# Substitutions in a minibinder against ribosomal protein bL17

The target is large ribosomal subunit protein bL17 from Mesomycoplasma hyopneumoniae.

Target sequence: MANPHQIYRHDAAWDRQVFRSLATSLILHGHIKTTLDRAKRLRSVVEKLITKAKKNDLAARRQILSFLYGQKTKAGIKVMPYLFNKVAPRYQERNGGYTRIVRIPSRLGDNSKMAIIELV

Starting binder sequence: DEAVEEALEELKEIYMDALEEAFNAHEKIYKELMDAAFDVIGKKYPGDMEKVDEAIEEVKEVISEAVMDGYEETKEEIFDIYVEGWEAIEALN

Computed backbone of the complex, before any changes:
């Protein structure tokens, strides 16, 4: 018999905050391991963030700040300065294509398609 | 009882929608407060993006934490209402 507690593990708000956290981690660490489906979605979002950061102006900062709701400093690294001063400059000569997805073996037992997404 | 099971499924959908609406409302508060903070900080440090970035990051962490805490409280209230609704509907069996 179903009980009311079973439905709270995967609410839409949780999924959005997990996704923002993964995007933040990709920016800060340069790579993450996740499912293939999440990696494809992260590619679009992170490349848009990097494209905005390349503009290096107040408008870009305002837009990126809106995305970073709930995102804290990770491993002592502040996201805004790192994105604008370390990540975005690497791609000034490029329009898009800042990430790469590499498939890795599914784990036995759950068959989830896995991937590494990384900044190139 | 099919009518009860259908009503429980509808309640589940209403609950999930309420959580999403609560999250969106709190995120809007965050965005509006950060827009106001950004305007003040930009005027305080004109032309100094480094100081702007540092000040904004500090304010973001404070405001984001306060708003997220408020969302968690709202989430608990919505959950309590949902559980009461679930129990009332299930008692019709």
């Amino acid at each position: 018999m179903a009980n009311p507690h079973q439905i709270y593990r995967h609410d839409a708000a949780w999924d959005r905050q997990v996704f923002r956290s993964l995007a933040t981690s990709l920016i800060l660490h340069g790579h993450i391991k996740t499912t293939l489906d999440r990696a494809k979605r992260l590619r679009s979002v992170v490349e848009k963030l990097i494209t905005k950061a390349k503009k290096n102006d107040l408008a870009a900062r305002r837009q990126i700040l809106s995305f970073l709701y709930g995102q804290k400093t990770k491993a002592g690294i502040k996201v805004m300065p790192y994105l604008f001063n370390k990540v975005a400059p690497r791609y000034q000569e490029r329009n898009g294509g800042y990430t790469r997805i590499v498939r890795i073996p599914s784990r036995l037992g759950d068959n989830s398609k896995m991937a590494i997404i990384e900044l190139v | 009882d099919e009518a009860v099971e259908e009503a429980l499924e509808e309640l589940k959908e209403i609950y999930m929608d309420a959580l999403e609406e609560a999250f969106n409302a709190h995120e809007k508060i965050y965005k509006e407060l950060m827009d106001a903070a950004f305007d003040v900080i930009g005027k305080k440090y004109p032309g100094d993006m480094e100081k702007v970035d540092e000040a904004i990051e500090e304010v973001k962490e404070v405001i984001s934490e306060a708003v997220m805490d408020g969302y968690e409280e709202t989430k608990e209230e919505i959950f309590d209402i949902y559980v009461e609704g679930w129990e009332a509907i299930e008692a019709l069996n």

All structures and outcomes here come from computation, not from laboratory measurement.

## Helix 1, from its middle toward its start

Trial 1 puts asparagine in place of the binder's Lys31, which rests against target Ser66. The prediction is a large improvement on the starting design. Asn31 forms a hydrogen bond with Ser66, and binder Tyr30 gains contact with target Leu65. A short amide probably meets the serine hydroxyl more readily than a long, flexible lysine can. This variant becomes the reference, the best design so far, on which further substitutions are made and judged.

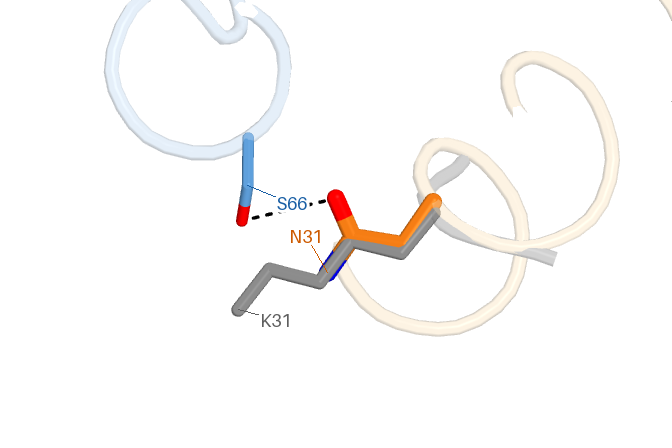
Asparagine in place of Lys31 beside target Ser66, with the old side chain gray, the new one orange and the target blue. Throughout, dashed lines are the polar contacts of just the one model drawn; some don't hold up in repeat predictions, and the text doesn't count them.

Trial 2 puts phenylalanine in place of Glu20, which only grazes target Ala12 and Arg16. This form is predicted to grip the target about as tightly, so the reference stands. The ring settles against Ala12, whose methyl group may offer too little surface to matter.

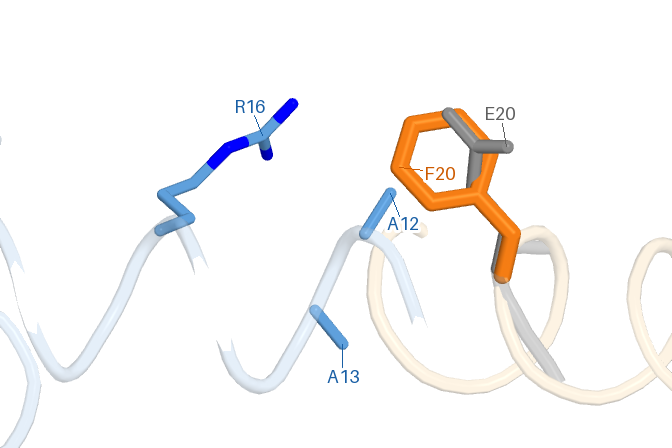
Phenylalanine in place of Glu20, with target Ala12, Ala13 and Arg16.

In trial 3, methionine takes the place of Phe23, which lies against target Ala13, Arg16, Gln17 and Tyr69. The modelled association seems to hold, and Phe23 stays. Methionine keeps Ala13 and Arg16 and trades the others for Ala12, suggesting that a flexible nonpolar chain can fill this site as adequately as a ring.

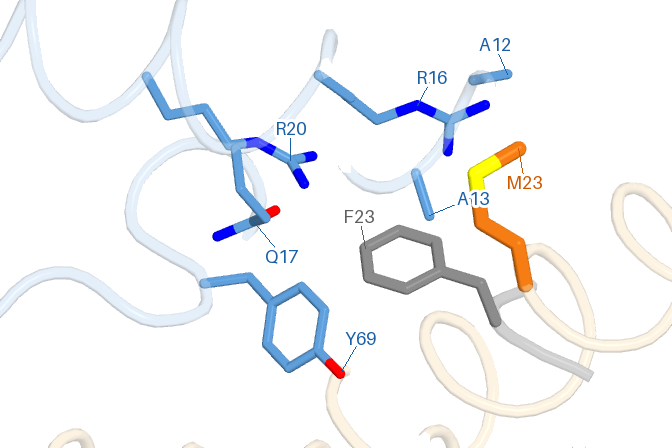
Methionine in place of Phe23, with target Ala12, Ala13, Arg16, Gln17, Arg20 and Tyr69.

Trial 4 sets glycine in place of Glu13, which has no stable contact with the target in this reference. Predicted recognition is intact, and the reference is unchanged. Glycine makes no contact either, and its tendency to loosen helices carries no evident cost.

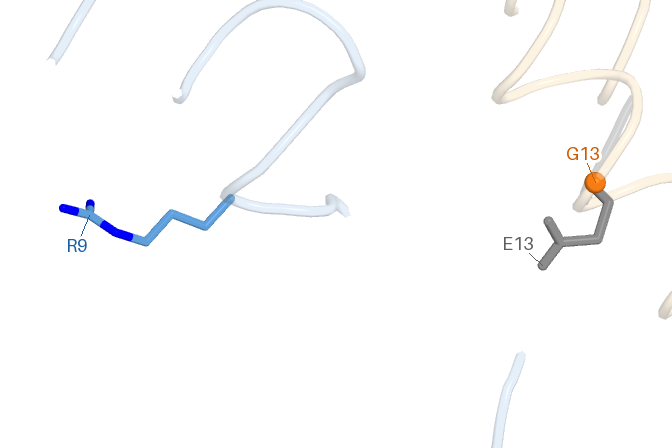
Glycine in place of Glu13, with target Arg9.

## Helix 2 and the target's amino-terminal loop

Trial 5 combines tyrosine in place of Lys60 with tyrosine in place of Glu87. Lys60 touches target Leu65 and Leu68 and hydrogen-bonds to the backbone of Gln71, while Glu87 has no lasting partner. Computed binding is slightly up, and the pair enters the reference. Tyr60 lies against target Leu65, Thr73, Gly76 and Ile77, and Tyr87 meets target Pro4. Binder Asn31 also gains hydrogen bonds to target Arg62. Either ring could help by covering more surface, but this trial cannot separate them.

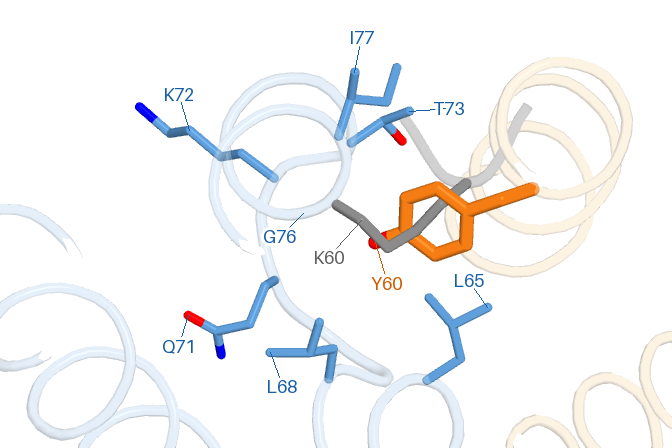
Tyrosine in place of Lys60, with target Leu65, Leu68, Gln71, Lys72, Thr73, Gly76 and Ile77.

Trial 6 introduces histidine in place of Phe79, which leans on target His5. The substitution does not appreciably alter predicted affinity and is not kept. The smaller, more polar ring only brushes target Pro4 and His5, so close packing here appears dispensable.

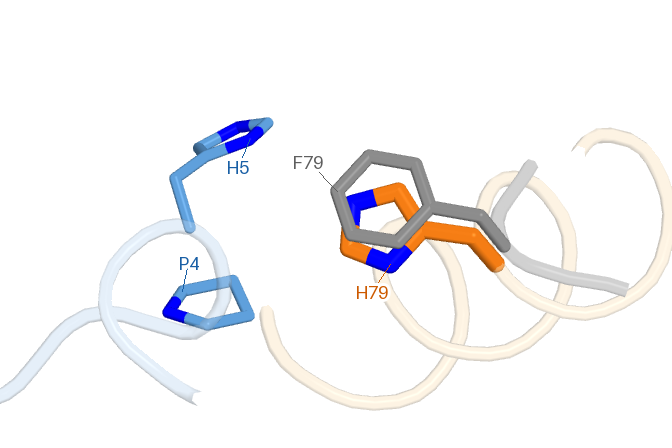
Histidine in place of Phe79, with target Pro4 and His5.

Trial 7 puts glutamine in place of Met16, a helix 1 residue touching target Arg9, His10 and Asp11. The prediction shows no real change from the reference, which retains methionine. Glutamine still touches Asp11 and hydrogen-bonds to the backbone of target Tyr8, perhaps making up for the lost packing.

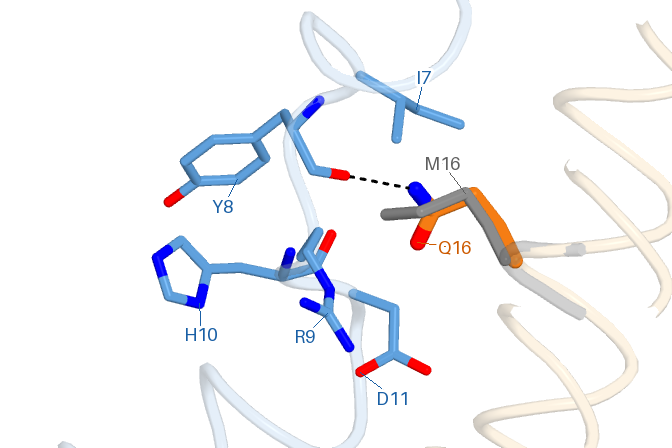
Glutamine in place of Met16, with the target loop from Ile7 to Asp11.

Trial 8 restores glutamate in place of Tyr87, which sits against target Pro4. This form is expected to grip the target about as tightly, and the reference keeps Tyr87. Glutamate gives up the proline contact without evident penalty. That points to Tyr60 as the likelier source of the gain in trial 5, although so slight a gain is hard to assign.

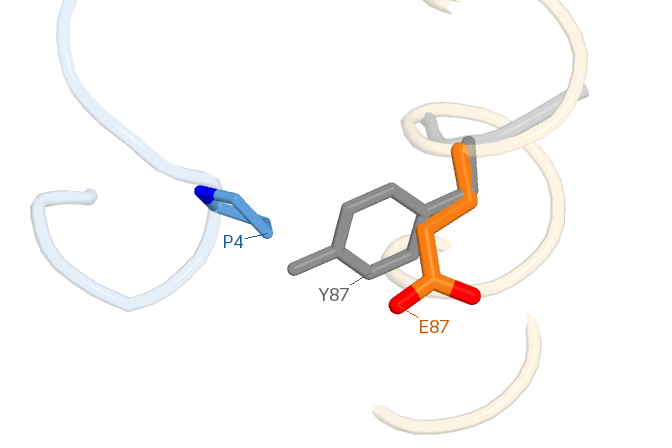
Glutamate in place of Tyr87, with target Pro4.

Trial 9 tests tryptophan in place of Tyr87, at the same contact with target Pro4. The computed association again seems to hold, and tyrosine stays. Tryptophan also rests on the proline. With an acid and both aromatic residues faring alike, position 87 appears to contribute little.

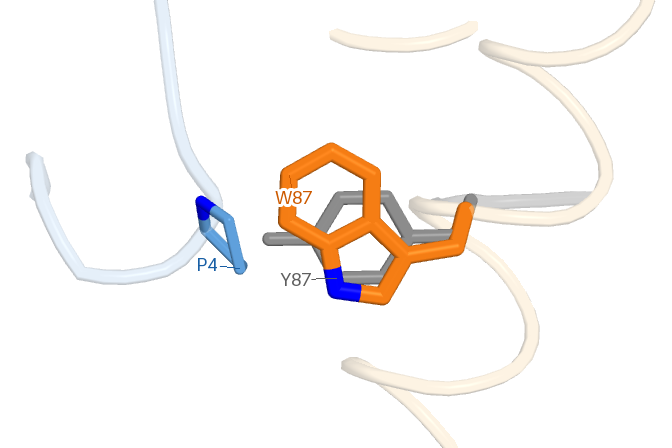
Tryptophan in place of Tyr87, with target Pro4.

## Around target Ser66 and along the amino-terminal loop

Trial 10 puts threonine in place of Asn31, which hydrogen-bonds to target Arg62 and Ser66. Predicted recognition is poorer, so Asn31 remains. Threonine loses those bonds and scarcely reaches Ser66. Polarity alone seems insufficient: its hydroxyl sits closer to the backbone than the asparagine amide does and probably cannot span the gap.

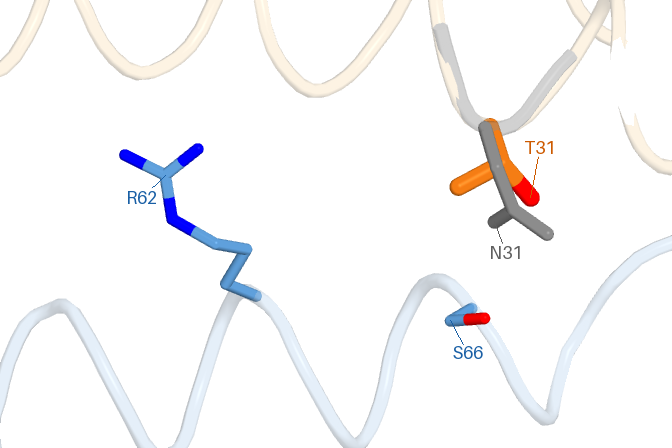
Threonine in place of Asn31, with target Arg62 and Ser66.

In trial 11, phenylalanine takes the place of Trp86, which covers target Ala2, Asn3 and Pro4. Modelled binding is level with the reference, which stays as it is. Phenylalanine retains Ala2 and Pro4, so a smaller ring appears to be enough.

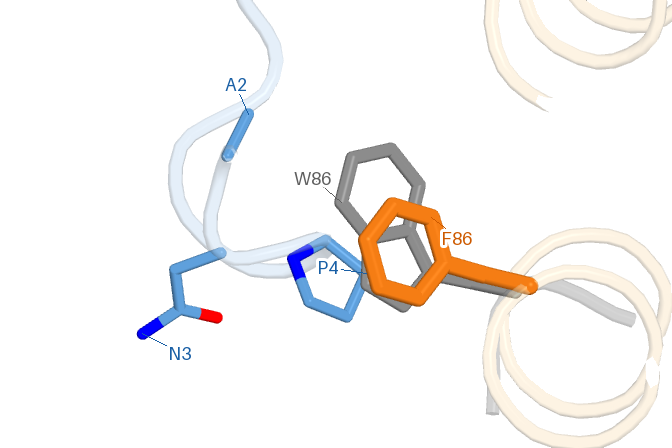
Phenylalanine in place of Trp86, with target Ala2, Asn3 and Pro4.

Trial 12 pairs tyrosine in place of Met16 with alanine in place of Gly85. Met16 lies along target Arg9, His10 and Asp11, whereas Gly85 has no regular target contact. Together the substitutions leave predicted affinity essentially unaltered, and neither is kept. Tyr16 touches target Ile7 and Arg9 and hydrogen-bonds to the Arg9 backbone, while Ala85 stays clear of the target. The loop may be pliable enough to accommodate methionine, glutamine or tyrosine.

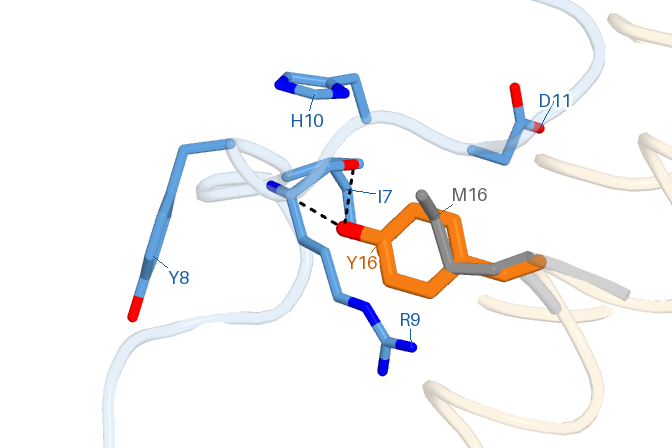
Tyrosine in place of Met16, with the target loop from Ile7 to Asp11.

Trial 13 sets tryptophan in place of Glu13, which in the current reference forms a salt bridge with target Arg9. The prediction is a regression, and Glu13 stays. Tryptophan finds no stable partner, and binder Met16 loses contact with target Asp11. The missing salt bridge may contribute, but glycine is tolerated here in an earlier reference that lacks the bridge. Bulk beside the loop is another possible cause, and the contacts do not settle the matter.

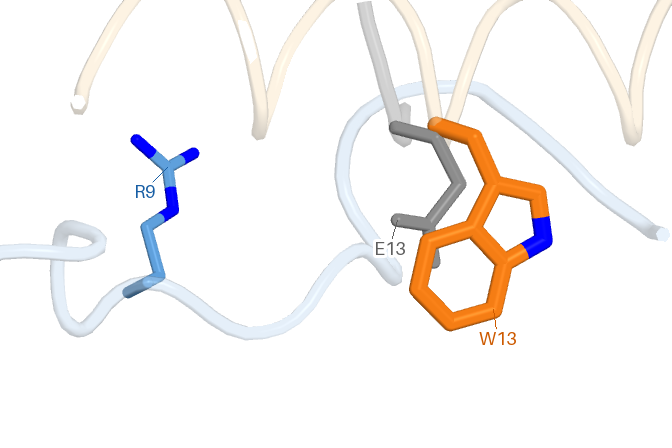
Tryptophan in place of Glu13, with target Arg9.

Trial 14 puts tyrosine in place of Asn31, the hydrogen-bonding partner of target Arg62 and Ser66. This form is predicted to grip the target far less tightly and is set aside. Tyrosine bonds to target Arg20 instead and merely presses against Ser66, while binder Tyr30 loses its packing against target Leu65. Lysine, threonine and tyrosine all miss the hydrogen bond to Ser66, suggesting that asparagine has the particular length and geometry this site needs.

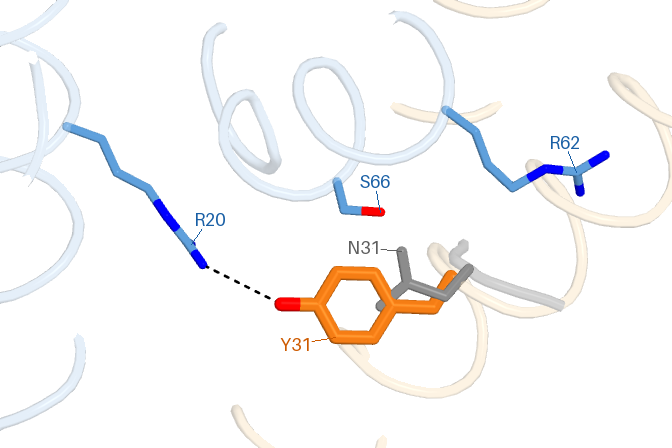
Tyrosine in place of Asn31, with target Arg20, Arg62 and Ser66.

## The surface between target Leu65 and Pro81

Trial 15 introduces tryptophan in place of Glu57, a helix 2 residue that touches target Ile77. The predicted association seems to improve, and this variant becomes the reference. Trp57 spreads across target Leu65, Lys78, Val79, Met80 and Pro81 and hydrogen-bonds to Thr73. The indole probably suits this largely nonpolar patch because it combines a broad face with a hydrogen-bond donor. Binder Asn31 loses its bonds to target Arg62 but keeps the one to Ser66, consistent with serine being its more important partner.

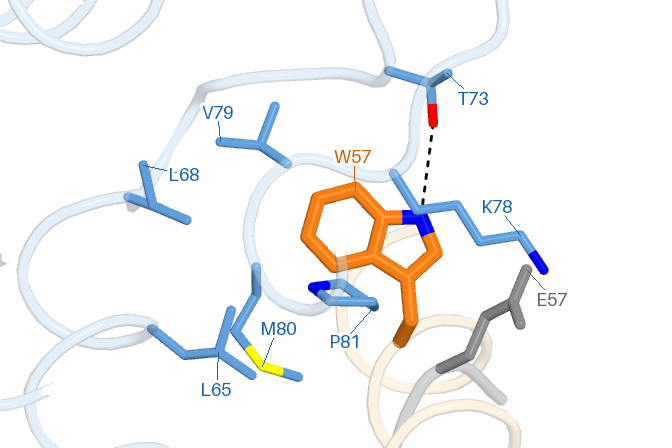
Tryptophan in place of Glu57, with target Leu65, Leu68, Thr73 and Lys78 through Pro81.

## The charged groups at target Arg20 and Asp11

Trial 16 combines valine in place of Glu27 with methionine in place of Tyr71. Glu27 forms a salt bridge with target Arg20 and rests on Tyr69, while binder Tyr71 lightly touches target Asp11 and Ala13. Computed recognition is poorer, and neither substitution is carried forward. Valine keeps the Tyr69 contact but cannot pair with Arg20, and methionine only skims Tyr69. The lost charge pair is a plausible cause, though neither substitution is tested alone.

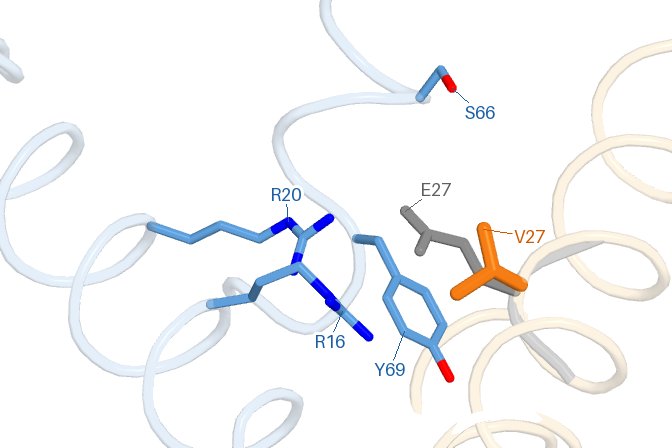
Valine in place of Glu27, with target Arg16, Arg20, Ser66 and Tyr69.

Trial 17 puts arginine in place of Leu19, which lies against target Asp11. Predicted binding is flat, and the reference keeps leucine. Arginine forms a salt bridge with Asp11, but the cost of stripping water from the charges and ordering a long side chain may cancel the benefit.

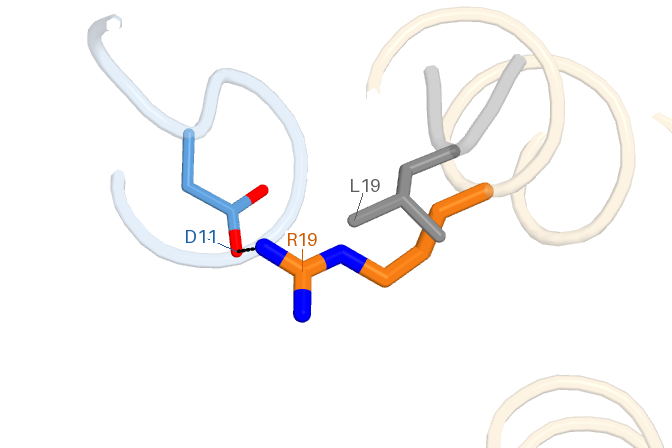
Arginine in place of Leu19, with target Asp11.

## The interface as a whole

The best design is that of trial 15, with asparagine in place of Lys31, tryptophan in place of Glu57, and tyrosine in place of both Lys60 and Glu87. It is predicted to bind far better than the starting design, and its interface is modelled with confidence.

Final binder sequence: DEAVEEALEELKEIYMDALEEAFNAHEKIYNELMDAAFDVIGKKYPGDMEKVDEAIWEVYEVISEAVMDGYEETKEEIFDIYVEGWYAIEALN

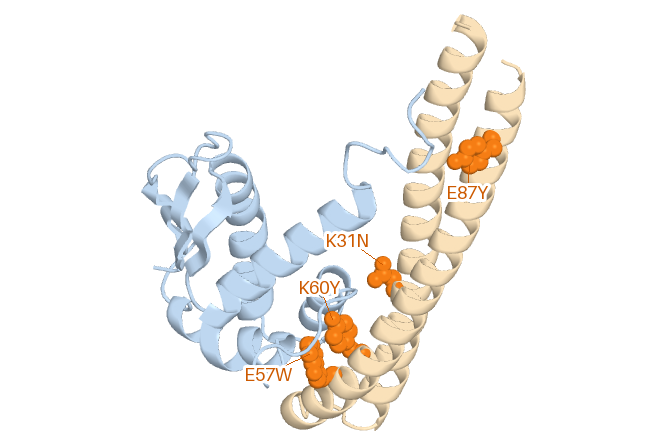
The final complex, with the target pale blue, the binder pale orange and the side chains that differ from the start as orange spheres.

The predictions favor a binder that fits closely against the target from Leu65 to Pro81. The clearest preferences are asparagine at binder position 31, to hydrogen-bond with target Ser66, and tryptophan at 57, to cover the patch around target Val79 and Met80. Tyrosine at 60 probably adds a little, and glutamate at 27 appears worth keeping opposite target Arg20. Around these, binder Tyr30, Phe38 and Ile56 cover target Leu65, while binder Asp35 and Asp53 pair with target Arg62 and Arg61, although no trial tests those positions.

Binder positions 16, 19, 79, 86 and 87, facing the target's amino-terminal loop, accept the substitutions tried without clear gain, as do 20 and 23, so a new contact is not in itself an improvement. The predictions disfavor lysine, threonine or tyrosine at 31, tryptophan at 13, and valine at 27 combined with methionine at 71.